# Nanobody mutations against Aeromonas uracil-DNA glycosylase

The target is uracil-DNA glycosylase from Aeromonas: MSTDINFLCKESLFAFIQRKYDNLKNDMGWDLLFCRYENMLSPLYPVAFFGINPGGGPCDTNAISVESECAYYSEPWKGCEEGEAPLQQQMRALYTMIGDELGVSYKQLMDGSLMTNYIPARSRNWHTLKGKDEWLAHASDIWNERIKQVHCKLYIAISKIVFDELDSHLTKHGFQMVEKINEQIGWGRVRYQIQRYERGDQVSLLVRLPHLSTYKIFSRPACQPAMDIIKREISKALI

The starting nanobody, numbered sequentially like the target: EVQLVESGGGVVQPGGSLRLSCVASRITDILYLMAWYRQTPGNQRDWLATIKGNGTTKYADSVKGRFTVSRDNAKNTVYLQMNSLRPEDTALYYCRDNFRYYWGQGTLVTVSS

All structures and binding changes here are computed predictions, not measurements.

## Trial 1: N98Y+R100Y

Judged against the starting design, our first template, N98Y+R100Y confers greatly diminished predicted binding. In the binder's CDR3, N98 makes a backbone hydrogen bond to target K153, while R100 only grazes target L44. With two tyrosines here, the model cannot place the nanobody reliably. The rings may crowd the loop, but neither can be blamed individually.

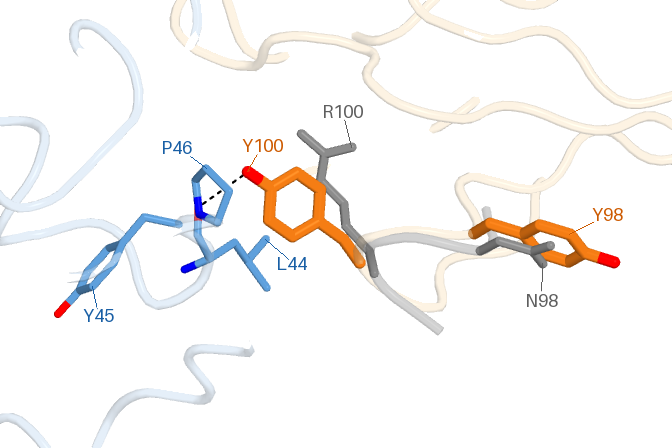
N98Y+R100Y near target L44, Y45 and P46, with old side chains gray, new ones orange and target residues blue. Here and below, any dashes link polar atoms that lie close in one sampled model; the text follows the consensus of the predictions, so the two can differ.

## Trial 2: Y32E

Y32E is likely a major setback for binding. The binder's Y32, in CDR1, rests against target L102 and V104, and the mutant has no dependable docking arrangement. Burying a carboxylate against nonpolar side chains costs hydration without supplying a partner, which probably explains the loss.

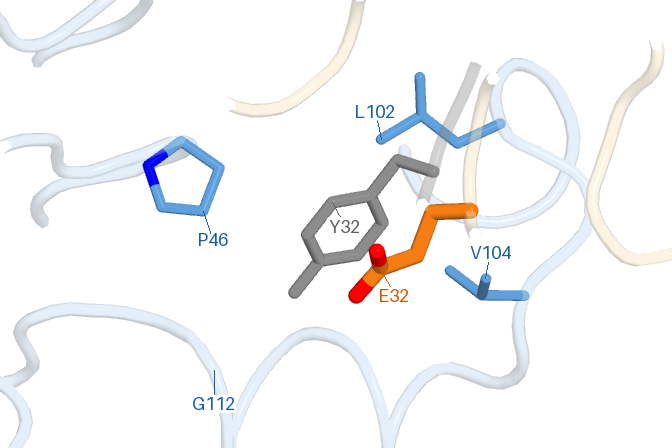
Y32E beside target P46, L102 and V104.

## Trial 3: G53N

The computed verdict on G53N is that it stabilizes binding. The binder's G53, in CDR2, offers only a backbone hydrogen bond to target L102. Asparagine no longer shows that bond but lies against target V104, suggesting that this position benefits from a side chain covering the valine. G53N enters the template.

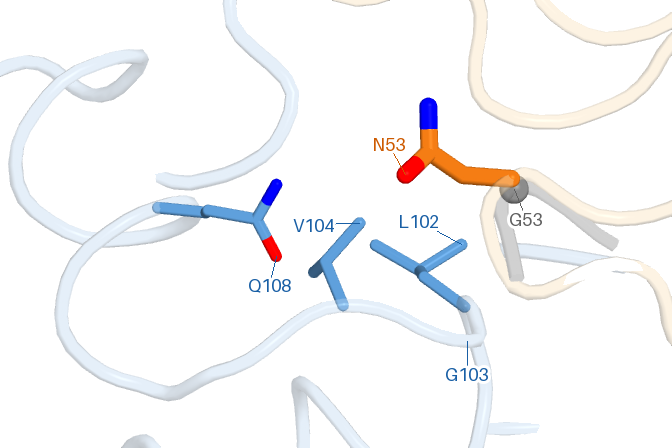
G53N near target L102, G103 and V104.

## Trial 4: F99V

The predicted effect of F99V on binding is severely detrimental. The binder's F99, in CDR3, touches target L44, P46, L102 and K153, and its backbone hydrogen-bonds to that lysine. With valine, the binding mode becomes uncertain. Valine is hydrophobic too, but it is short and branches next to the backbone, so it probably cannot fill this patch.

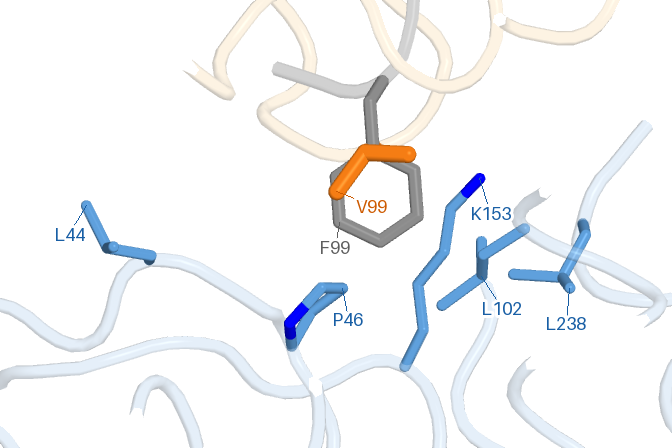
F99V among target L44, P46, L102 and K153.

## Trial 5: T28N+I30Y

The thing to know about T28N+I30Y is that it weakens the predicted interaction. Binder position 28, in CDR1, has no lasting target contact as either residue. I30 brushes target V104 and Q108, whereas Y30 settles against Q108, and binder R100 gains contact with target L44. These contacts do not explain the decline. The template stays unchanged.

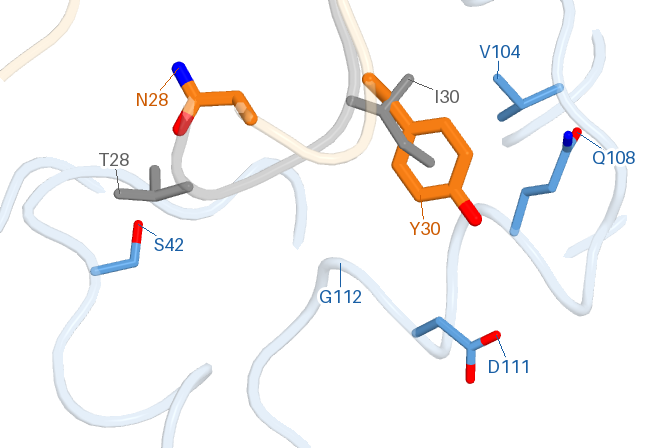
T28N+I30Y near target V104 and Q108.

## Trial 6: D29S+F99L

Judged against the template, D29S+F99L confers improved predicted binding. Neither aspartate nor serine at binder position 29 engages the target consistently. L99 keeps the phenylalanine's contacts with target L44, P46 and L102 while giving up those with K153. Elsewhere, binder N53 recovers the backbone bond to target L102, and binder R100 and Y101 gain contacts with target L44 and H151, respectively.

Leucine reaches farther than valine and is less bulky than phenylalanine, so it may fill the patch while letting its neighbors settle. This trial cannot divide the credit, and both mutations enter the template.

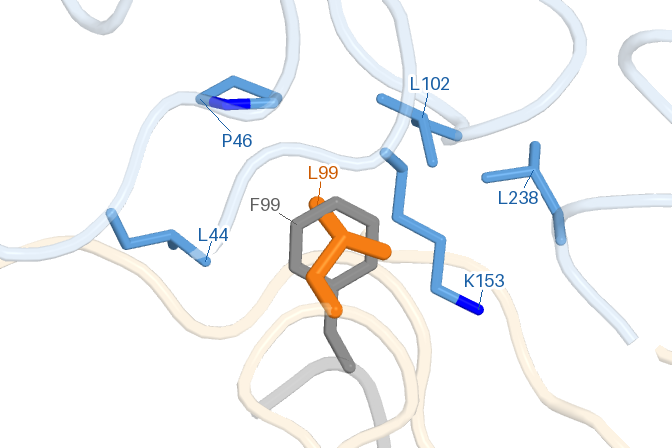
F99L among target L44, P46, L102 and K153.

## Trial 7: N53S+Y101L

N53S+Y101L is likely a substantial setback. Binder S53 keeps the backbone bond to target L102 but loses V104. In CDR3, binder Y101 touches target H151, K153 and Q202 and hydrogen-bonds to the backbone of V203. Leucine, which has no polar side-chain group, retains only Q202. Both mutations shed contacts, so either could be responsible.

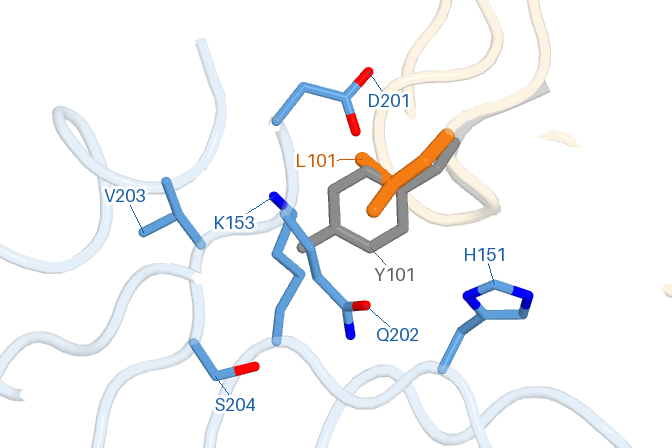
Y101L near target H151, K153, Q202 and V203.

## Trial 8: S29E+L99F

S29E+L99F comes out as destabilizing in the modelled complex. Binder E29 adds a hydrogen bond to target S42, F99 restores the contacts with target K153, and binder I30 gains target Q108. However, binder N53 loses its backbone bond to target L102, and binder Y101 leaves K153. The hydrogen bond from binder K52 also shifts from the backbone of target D100 to that of E101. Local gains can evidently come with losses across the interface.

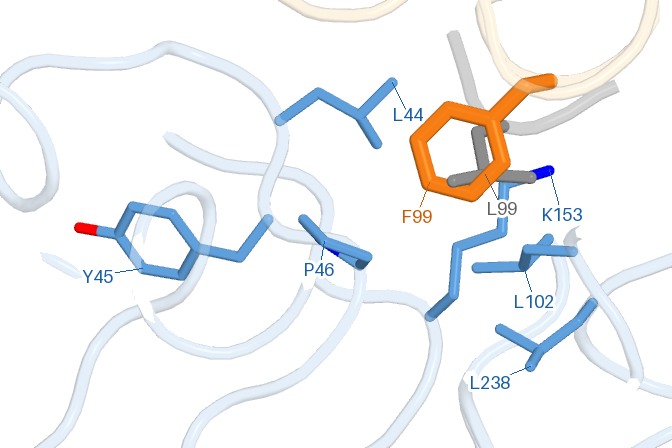
L99F among target L44, P46, L102 and K153.

## Trial 9: S29E

The predicted effect of S29E alone is essentially neutral. Where serine has no steady partner, binder E29 hydrogen-bonds to target S42 and touches P43. Binder Y32 gains target L44, while binder Y101 loses target H151. An exposed hydrogen bond often gains little because it replaces bonds to water.

This result points to L99F as the likely cause of the decline in trial 8. The template keeps S29 and L99.

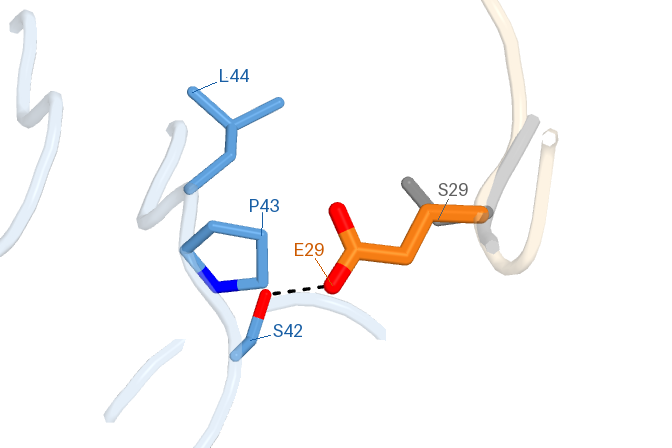
S29E beside target S42, P43 and L44.

## Trial 10: N54Y

The thing to know about N54Y is that it sharply weakens the modelled interaction. The binder's N54, in CDR2, sits against target G103, with a hydrogen bond joining their backbones. The tyrosine variant cannot be positioned with confidence. Such a close approach may leave little room for a ring, or the loop may need a backbone shape that asparagine adopts more easily.

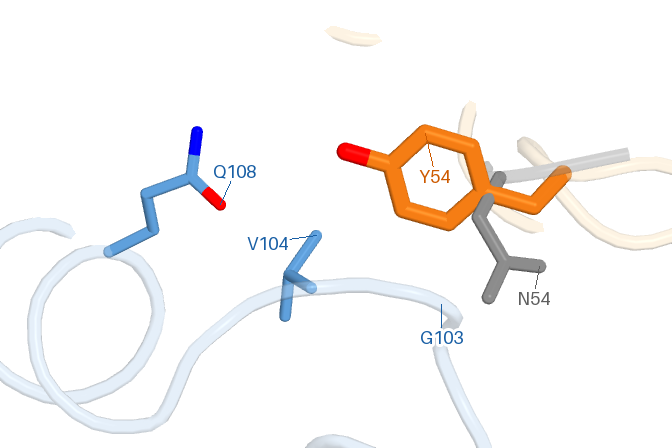
N54Y near target G103, V104 and Q108.

## Trial 11: K52R+Y101R

Judged against the template, K52R+Y101R confers much poorer predicted binding. Binder K52, in CDR2, lies along target E101, L102 and G103 and hydrogen-bonds to the backbone of D100. Binder Y101 sits by target H151, K153, Q202 and V203. The double mutant yields no trustworthy complex. Arginine's broad tip may fit poorly at 52, and its positive charge at 101 may repel target K153, but the effects cannot be separated.

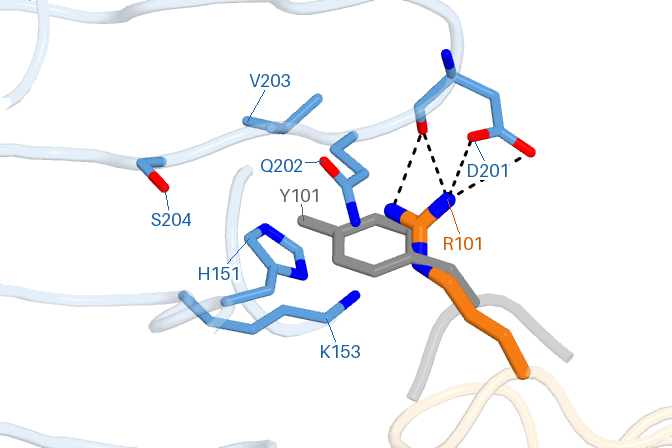
Y101R near target H151, K153, D201 and Q202.

## Trial 12: L33D

L33D is likely a serious setback. The binder's L33, in CDR1, makes a hydrophobic contact with L238, near the target's C-terminus. With aspartate, the model finds no convincing placement. As with Y32E, the probable cause is a charge facing a nonpolar surface.

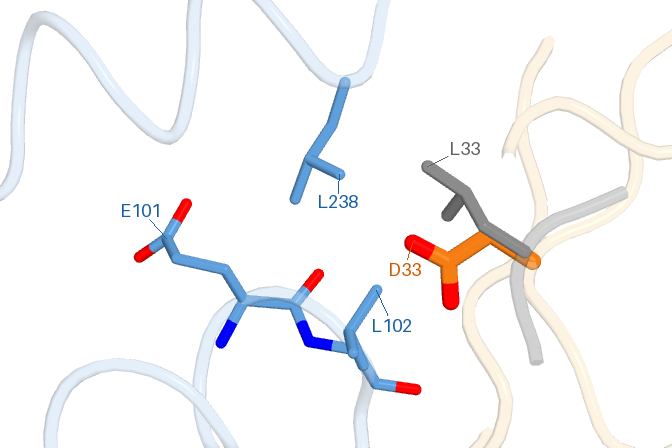
L33D, laid onto the earlier design's pose, near target E101, L102 and L238.

## Trial 13: N53F+Y101D

For N53F+Y101D, the calculation points to stabilized binding. Binder F53 keeps the backbone bond to target L102 and the contact with V104, now offering the valine a nonpolar ring. Binder D101 gives up the tyrosine's bond to target V203 but forms a salt bridge with K153 and touches H151, D201 and Q202. Binder L99 also gains target L238, and binder R100 adds a backbone hydrogen bond to target H151.

Each mutation plausibly suits its surroundings, though neither is tested alone. Both enter the template.

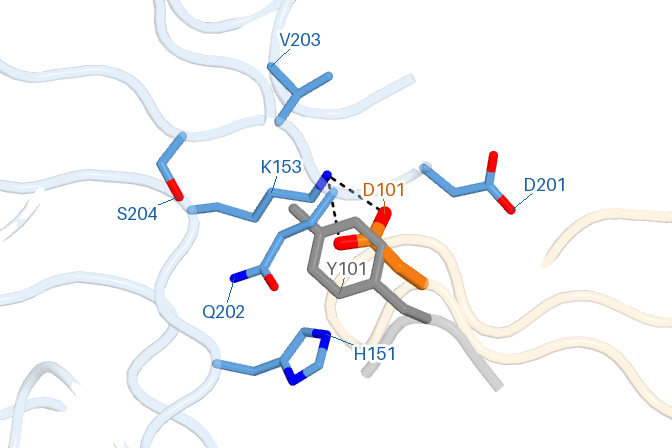
Y101D near target H151, K153, D201 and Q202.

## Trial 14: L99T+D101E

The modelled effect of L99T+D101E is strongly detrimental. Binder L99 touches target P46, L102 and L238, but threonine keeps only P46. Binder E101 preserves the salt bridge to target K153, stays against H151 and Q202, and adds a hydrogen bond to H151, though it leaves D201. Binder N98 and R100 lose their hydrogen bonds to target L238 and H151, respectively.

Threonine is short and branched like valine, making position 99 the natural suspect, but the longer glutamate could also displace the loop.

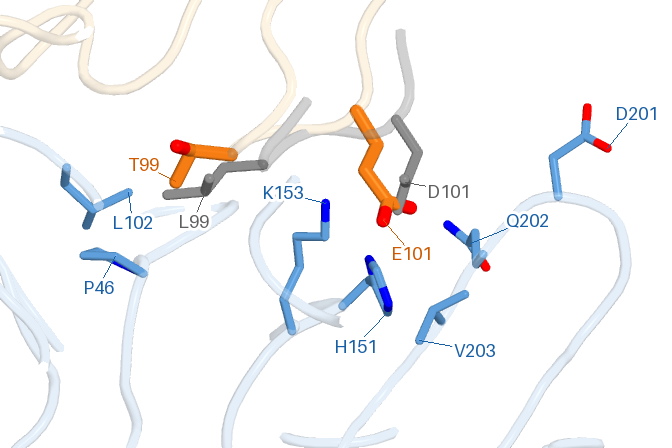
L99T+D101E near target P46, L102, H151 and K153.

## Trial 15: K52W+F53S

The thing to know about K52W+F53S is that it greatly weakens the predicted interaction. In the template, binder K52 and F53 together follow the target from D100 to V104. The mutant has no reliable bound arrangement. Tryptophan lacks lysine's flexible reach toward the target's D100 backbone, and serine probably leaves V104 uncovered, so either may contribute. Neither is kept.

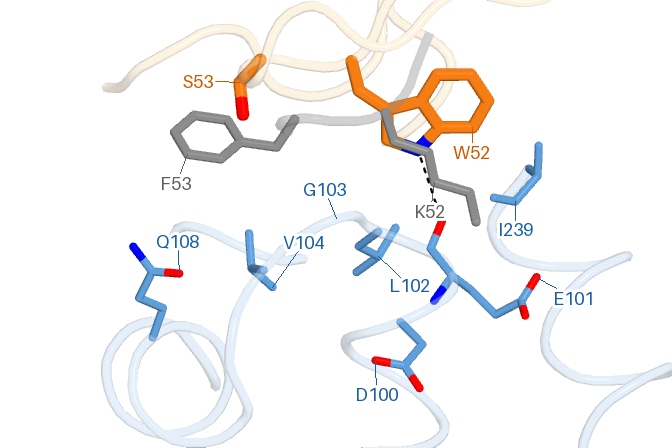
K52W+F53S along target D100, E101, L102, G103 and V104.

## The final design

The best design is the template from trial 13, carrying D29S+G53F+F99L+Y101D relative to the start. Its predicted binding is far better, and its interface is modelled with confidence.

Its sequence is: EVQLVESGGGVVQPGGSLRLSCVASRITSILYLMAWYRQTPGNQRDWLATIKFNGTTKYADSVKGRFTVSRDNAKNTVYLQMNSLRPEDTALYYCRDNLRDYWGQGTLVTVSS

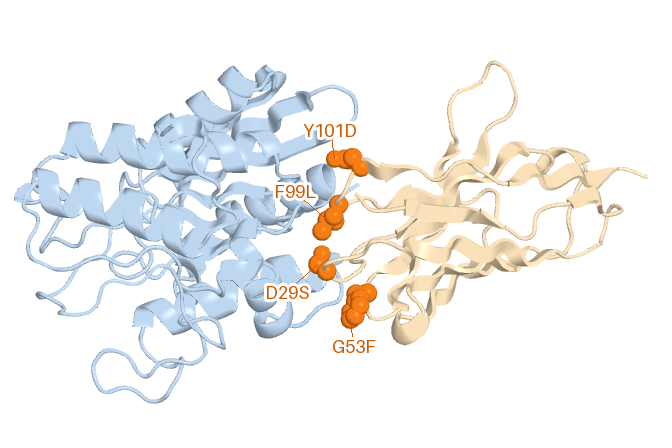
The whole final complex, with the target pale blue, the binder pale orange and side chains that differ from the start as orange spheres.

## What this target wants from a binder

The predictions favor hydrophobic cover for target L44, P46, L102, V104 and L238, supplied by binder Y32, L33, F53 and L99. They disfavor acidic residues at 32 and 33. At 99, leucine appears better than phenylalanine, while variants with valine or threonine fare badly. At 53, they favor a side chain large enough to reach target V104, and both variants with serine do poorly, though each carries another mutation.

Around this core, the predictions favor keeping binder K52 and N54, which join F53 in hydrogen-bonding to the target backbone between D100 and G103. Bulkier replacements at 52 and 54 appear only in much poorer designs. In CDR3, they favor retaining N98 and R100, which bond to target L238 and H151, and placing aspartate at 101 opposite target K153. Variants with leucine, arginine or glutamate at 101 lose ground, always alongside a second mutation.

Binder position 29 accepts serine or glutamate about equally. An added contact at the rim brings no clear predicted gain, so preserving the hydrophobic core and its flanking polar bonds comes first.